User: The target is a methylase with this sequence: MHKDKPFSQACENNKAPILEKLATLFKQPGTILEIGTGTGQHAVHFADRLPHLVWQPTDHPQNAQLCRPWIADSGLANINPPIALNVLDGVWFDLPAIIGAFSANTAHIMVWEEVRAMFLGIGGVLPSNGVFSLYGPFRYGGRHTSESNERFDRSLRAQASHMGIRDIEDLKALGEETGLVLEEDFEMPANNRLLVWRKS
The starting minibinder is: SEEAYDAAAEEGVEIAEEIAEEHEATVQVTEYFDPESPVSWFAELQAPDDDDPDELGQSLMLYIYLTPNEDSDEYDISARWLN

Modelled complex:
């Protein structure tokens, strides 16, 4: 490594409050699937602090290598090599067996069809009573939880019409279609939420 | 060439800065060198939280990368949004 690792300040800011919740959600040993690992800062932090878990990073094939510098520098034994996973491709069957899943800040960037595919795929690979934890901003009844989220949503839509902060009601309907029930909705710093979806 | 690379890199950073300006956001750029790719940068576009100006608002990551152009001594500039 001869240059700085790819870096997200957002991951640094949110990793501790997210860790607090994940520690209560993923108490049993097993593999946690991460969708959209990005820079790998979350993977390293959570695997380091939750040593009973094995972290399975995944990202779109175009991005799957981005987490390698952080993972390599960590020296951790409980992080699997990243898997290139396009949620639309349906190659979910090649994943190791998992006990839970996690994704941060992906739902507002994805095309809605990709959000659906993520829920469908996770619903298909989670065991009964498994948890999918989804972190990010969300709307409720068509209303944002803050003015800063409203401006962010406008910026997302201006960049690409498919992006945008998702409505919780649309995600709940998607959950019903895919066997995932919204169990918890934790308020998080920076106008974010941690949604907990339980496989029924 | 090094000159073509430097010009393309500067243009990539300028694109990220222009996008941040359009959205009244700040931008932080980190150069990343992937041994299997020519060169790339991450730009984190961050808006302030209007409820607490000292807290960071939501952010977007923009991955900017250069690929050599087979037909010239120039580079193609590509960008993708990340989480």
């Amino acid at each position: 490594m001869h240059k700085d690792k790819p870096f997200s300040q957002a991951c640094e800011n949110n990793k501790a409050p997210i860790l607090e919740k994940l520690a209560t959600l993923f108490k049993q040993p097993g593999t946690i699937l991460e969708i959209g690992t990005g820079t790998g800062q979350h993977a390293v932090h959570f695997a380091d602090r939750l040593p009973h878990l094995v972290w399975q990073p995944t990202d779109h094939p175009q991005n799957a290598q981005l987490c390698r510098p952080w993972i390599a520098d960590s020296g951790l034994a409980n992080i699997n090599p990243p898997i290139a996973l396009n949620v639309l491709d349906g190659v979910w069957f090649d994943l190791p067996a998992i006990i839970g899943a996690f994704s941060a800040n992906t739902a507002h960037i994805m095309v809605w069809e990709e959000v659906r595919a993520m829920f469908l795929g996770i619903g298909g690979v989670l065991p009964s009573n498994g948890v999918f934890s989804l972190y990010g901003p969300f709307r409720y009844g068509g209303r944002h939880t803050s003015e800063s989220n409203e401006r962010f949503d406008r910026s997302l839509r201006a960049q690409a019409s498919h992006m945008g902060i998702r409505d919780i009601e649309d995600l709940k309907a998607l959950g019903e279609e895919t066997g995932l029930v919204l169990e918890e909705d934790f308020e998080m710093p920076a106008n974010n939420r941690l949604l907990v979806w339980r496989k029924s | 060439s090094e000159e073509a690379y430097d010009a393309a890199a500067e243009e990539g950073v300028e694109i990220a800065e222009e996008i941040a300006e359009e959205h009244e956001a700040t931008v932080q750029v980190t150069e990343y060198f992937d041994p299997e790719s020519p060169v790339s940068w991450f730009a984190e576009l961050q808006a302030p939280d209007d409820d607490d100006p000292d807290e960071l608002g939501q952010s977007l990551m923009l991955y900017i990368y250069l690929t050599p152009n087979e037909d010239s001594d120039e580079y193609d500039i590509s960008a993708r949004w990340l989480n």

Model: Every structure and binding outcome here comes from prediction, not measurement.

User: What's the verdict on R80K in the binder?

Model: Neutral, with predicted binding about the same. On strand 4, R80 rests against target Q62 and hydrogen-bonds to its backbone and to target N63. Lysine keeps only the N63 bond, which suggests the Q62 contacts add little. R80 stays.

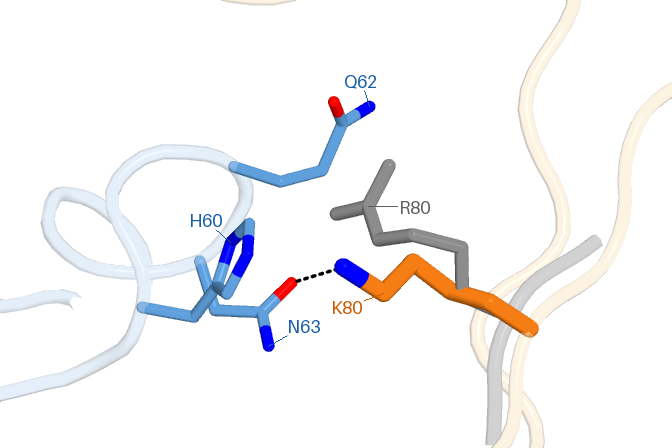
R80K beside target H60, Q62 and N63, with the old side chain gray, the new one orange and target residues blue. Only one of the repeated predictions is pictured each time, with dashes for its possible hydrogen bonds; only those that persist from model to model count as bonds in the text.

User: Does D49G confer improved recognition of the target?

Model: Yes, predicted recognition improves. This loop position trades a hydrogen bond to target N191 for one from its backbone to target R151, and binder D50 gains a bond to target S148. Glycine's flexibility may let the loop settle more comfortably. This variant becomes the parent sequence.

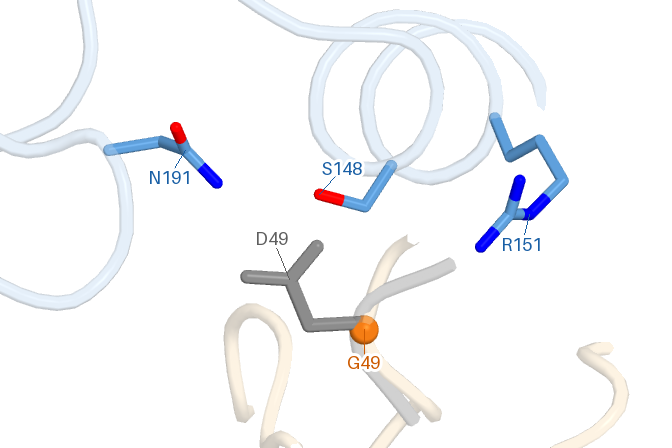
D49G with target S148, R151 and N191.

User: I'm worried Q58H might wreck binding. Should I be?

Model: Yes, binding is predicted to worsen sharply. On strand 3, Q58 lies against target P137 and F152 and hydrogen-bonds to target N149, N192 and the A190 backbone. Histidine loses the N192 and A190 bonds, and binder G49 loses its bond to target R151. A rigid ring probably cannot reach the partners that glutamine's amide does. Q58 stays.

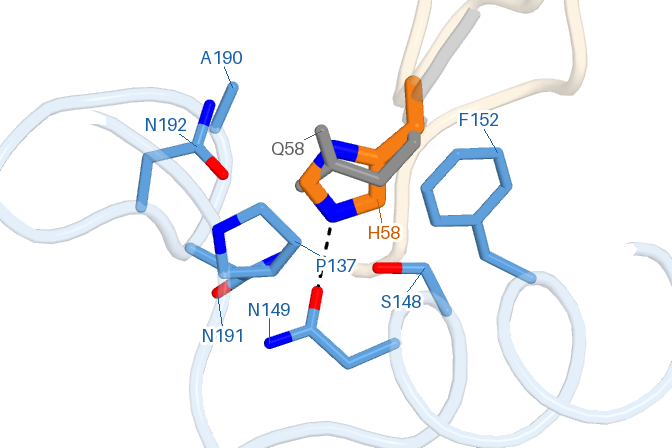
Q58H among target P137, N149, F152, A190 and N192.

User: What is the expected binding outcome of D50W+L56Y?

Model: Probably diminished binding. Both are loop positions. D50 hydrogen-bonds to target S148, N191 and the E147 backbone, whereas tryptophan simply leans on target F152. Tyrosine firms up L56's faint contact with target N13. The lost polar bonds may outweigh the added packing, though neither change is tested alone. Both are dropped.

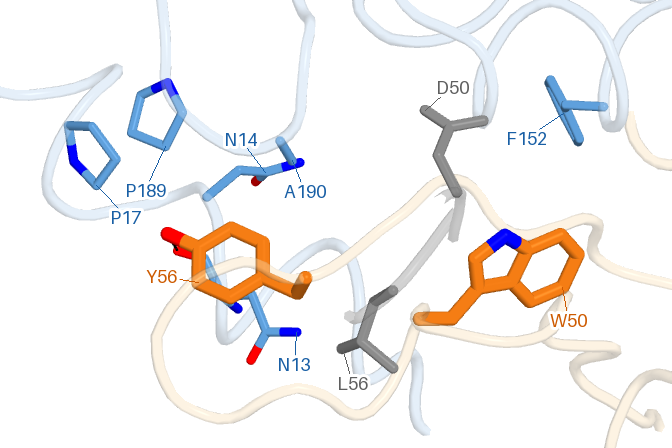
D50W+L56Y near target N13, F152 and A190, with the old binder superimposed on the new pose.

User: Could L60F cost the binder some of its grip on the target?

Model: No, the modelled grip stays much as before. On strand 3, L60 nestles against target I109, F152 and L156, and phenylalanine keeps F152 and L156. This hydrophobic patch seems to accept either side chain. The parent sequence keeps L60.

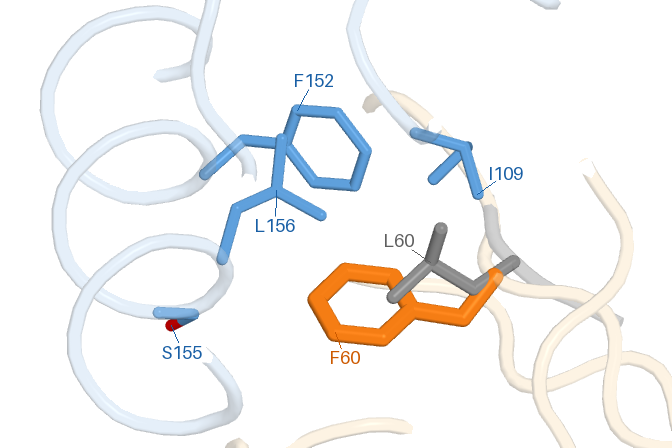
L60F with target I109, F152, S155 and L156.

User: What's the verdict on H23L+A47F?

Model: Favourable: predicted binding improves. On helix 1, leucine gives up H23's hydrogen bond to target Q159 but still lies against target S155 and Q159. On strand 2, A47 has no consistent contact, while phenylalanine reaches target F152 and S155. Better nonpolar coverage of this target helix is a plausible reason, but neither change can be credited alone. Both enter the parent sequence.

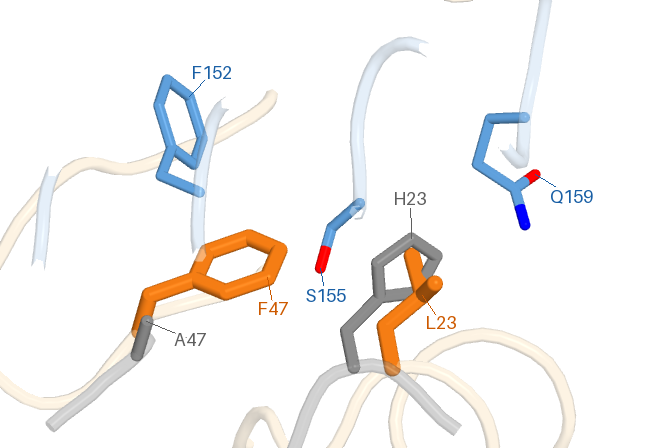
H23L+A47F with target F152, S155 and Q159.

User: Does L82G improve recognition of the target?

Model: Yes, recognition is predicted to improve. On strand 4, L82 touches target N63, whereas glycine only grazes target I109. Nearby, binder N83 gains a hydrogen bond to the target A104 backbone and contact with target N105, and binder R80 reaches target H60. Removing bulk may help these neighbours fit. G82 is carried forward.

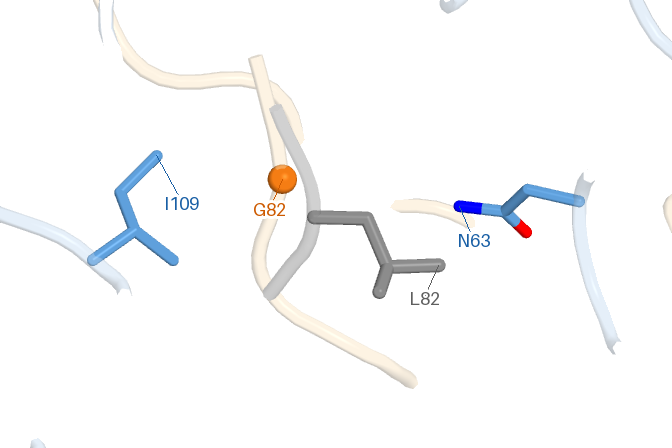
L82G with target N63 and I109.

User: Should I worry that Y32V might wreck binding?

Model: No, it is expected to enhance it. In its loop, Y32 rests on target P6 and P69, while valine meets target L66. Binder T30, V39 and F42 gain contacts with target P6, N63 and S8, respectively, so the smaller side chain may allow a closer fit. V32 joins the parent sequence.

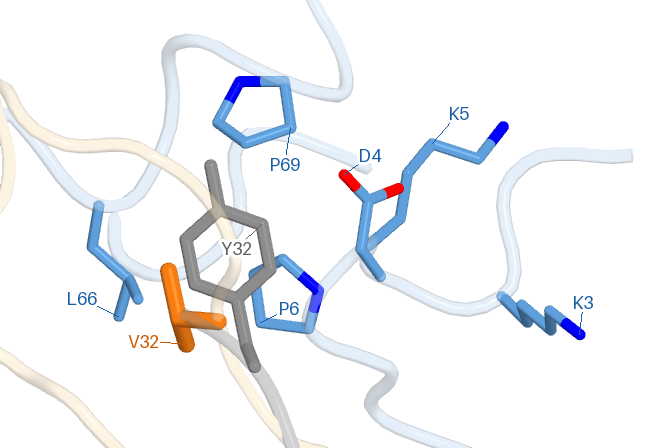
Y32V with target P6, L66 and P69.

User: What binding outcome is expected for E44L+R80T?

Model: Probably weaker binding. On strand 2, E44 hydrogen-bonds to target S8 and the backbone of target Q9 and A10, which leucine's side chain cannot do. Threonine loses R80's bonds to target Q62 and N63 and its contact with target H60. Either loss could be responsible, and this variant cannot separate them. Neither change is kept.

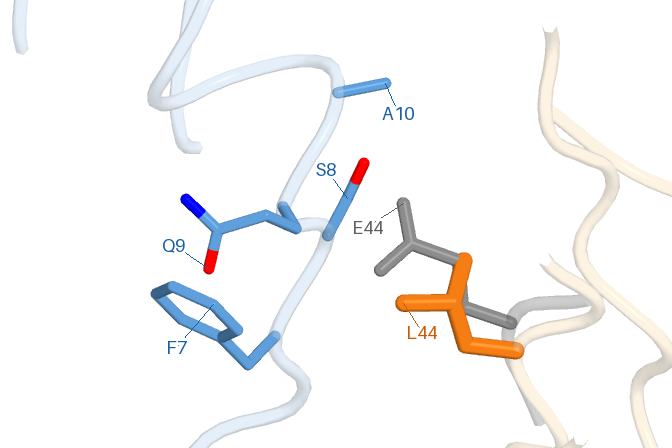
E44L with target F7, S8, Q9 and A10.

User: Could Y63L+R80T cost the binder some grip?

Model: No, the predicted grip is about the same. On strand 3, Y63 contacts target N63 and L66, while leucine retains only N63. Threonine again gives up R80's hydrogen bonds, just brushing target Q62. Those contacts appear dispensable, at least in this combination. The parent sequence stays as it is.

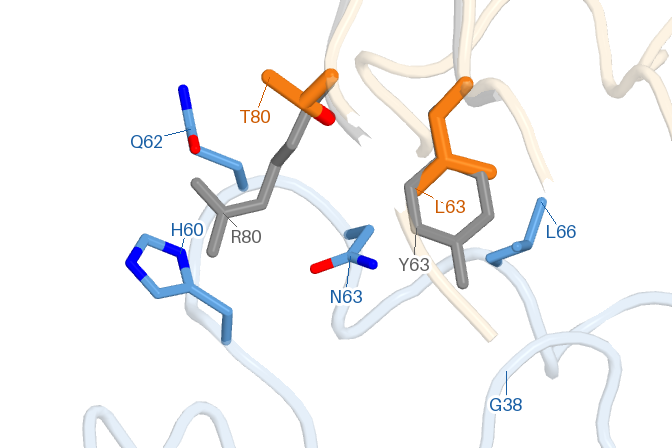
Y63L+R80T with target H60, Q62, N63 and L66.

User: What's the verdict on F33D?

Model: Neutral, as computed binding hardly moves. Loop residue F33 only skims target D4, and aspartate makes no lasting contact, so there seems little to lose. F33 stays.

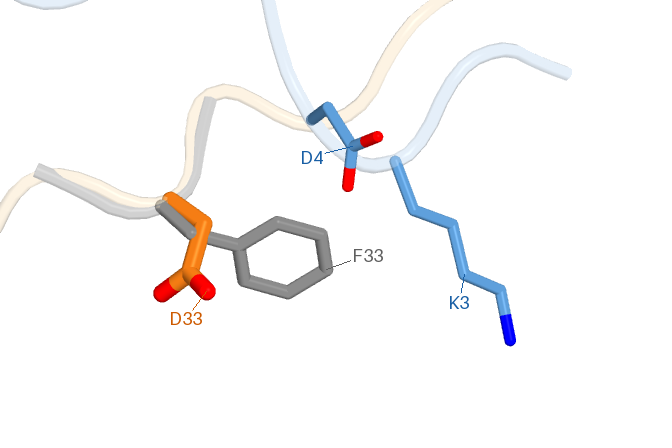
F33D near target K3 and D4.

User: Does F33H confer improved recognition?

Model: No, predicted recognition is essentially unaffected. Histidine skims target D4 just as phenylalanine does. Together with F33D, this suggests a peripheral position that tolerates quite different chemistry. The change is not kept.

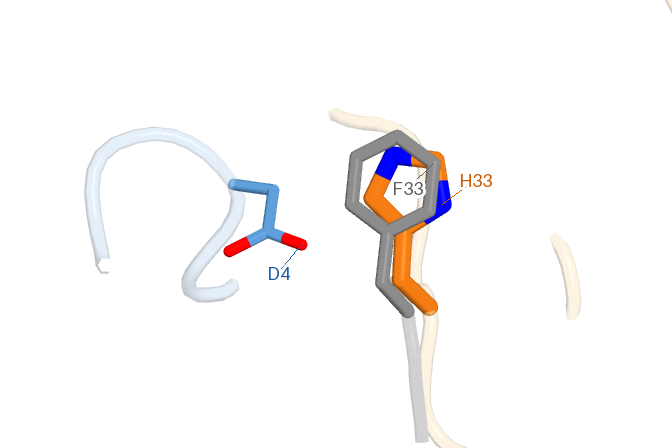
F33H near target D4.

User: I'm worried S37N might wreck binding. Should I be?

Model: No, it is predicted to leave binding about the same. Loop residue S37 lightly touches target Q65 and L66. Asparagine settles against Q65 and hydrogen-bonds to its backbone, but binder V32 loses contact with L66, perhaps offsetting the gain. S37 stays.

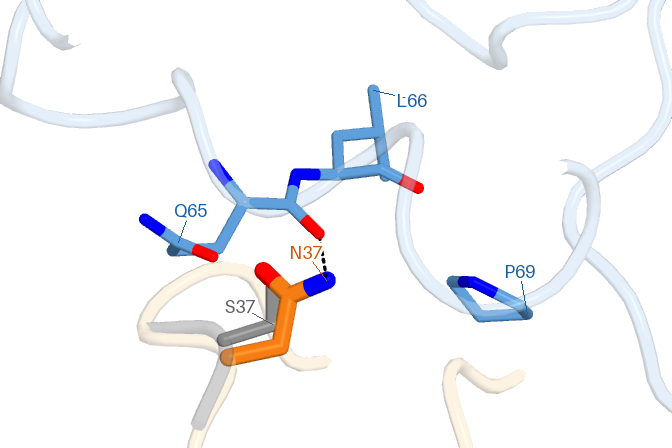
S37N with target Q65, L66 and P69.

User: What is the expected binding outcome of I19L?

Model: Probably unchanged binding. From helix 1, isoleucine and leucine each make only glancing contact with target Q159, so this conservative swap likely matters little to the interface. I19 stays.

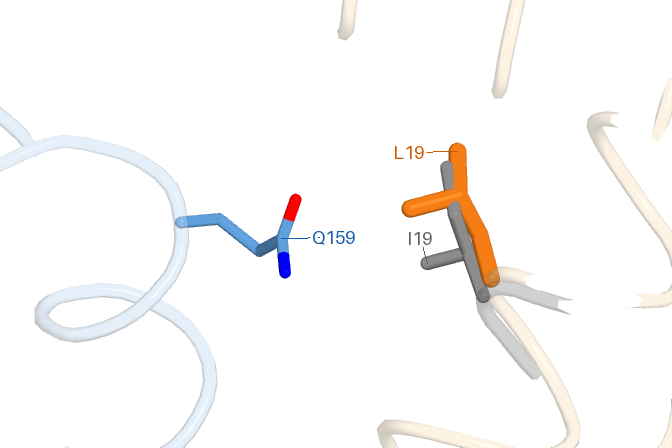
I19L near target Q159.

User: Could E44L alone cost the binder some of its grip?

Model: Yes, the modelled grip loosens. Leucine still touches target Q9 but loses the hydrogen bonds to target S8 and the Q9 and A10 backbone. Binder T30, V32 and V39 also lose contacts. A carboxylate probably suits the hydroxyl and backbone NH groups here, and removing it could by itself explain the E44L+R80T result. E44 stays.

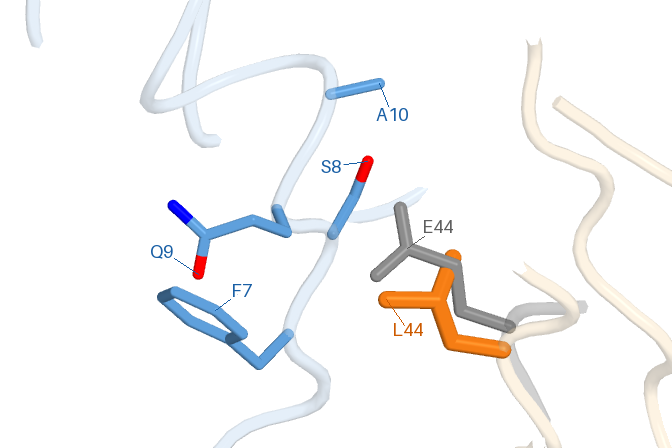
E44L beside target F7, S8, Q9 and A10.

User: Which variant is best overall?

Model: The one carrying H23L+Y32V+A47F+D49G+L82G, which is predicted to bind far better than the start and has a confidently modelled interface: SEEAYDAAAEEGVEIAEEIAEELEATVQVTEVFDPESPVSWFAELQFPGDDDPDELGQSLMLYIYLTPNEDSDEYDISARWGN

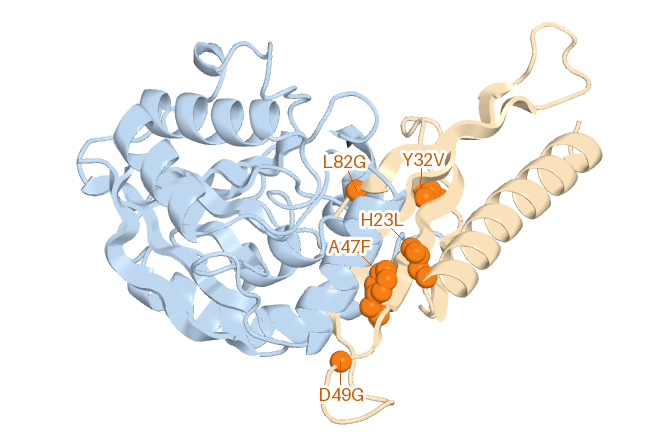
The final complex, with the target pale blue, the binder pale orange and side chains that differ from the start as orange spheres.

User: What does this target want from a binder?

Model: The predictions favor polar anchors at binder positions 44 and 58: glutamate for target S8 and the Q9 and A10 backbone, and glutamine for target N149, N192 and the A190 backbone. They also favor hydrophobic side chains along the target helix spanning F152 to Q159, supplied by binder L23 and F47 together and by leucine or phenylalanine at 60.

Smaller residues are preferred at binder positions 32 (valine), 49 and 82 (glycine), apparently helping neighbours such as D50 and N83 make their contacts. Binder positions 19, 33, 37, 63 and 80 appear tolerant of the changes tried. The changes to avoid, by these predictions, are E44L, the bulky pair D50W+L56Y and, above all, Q58H.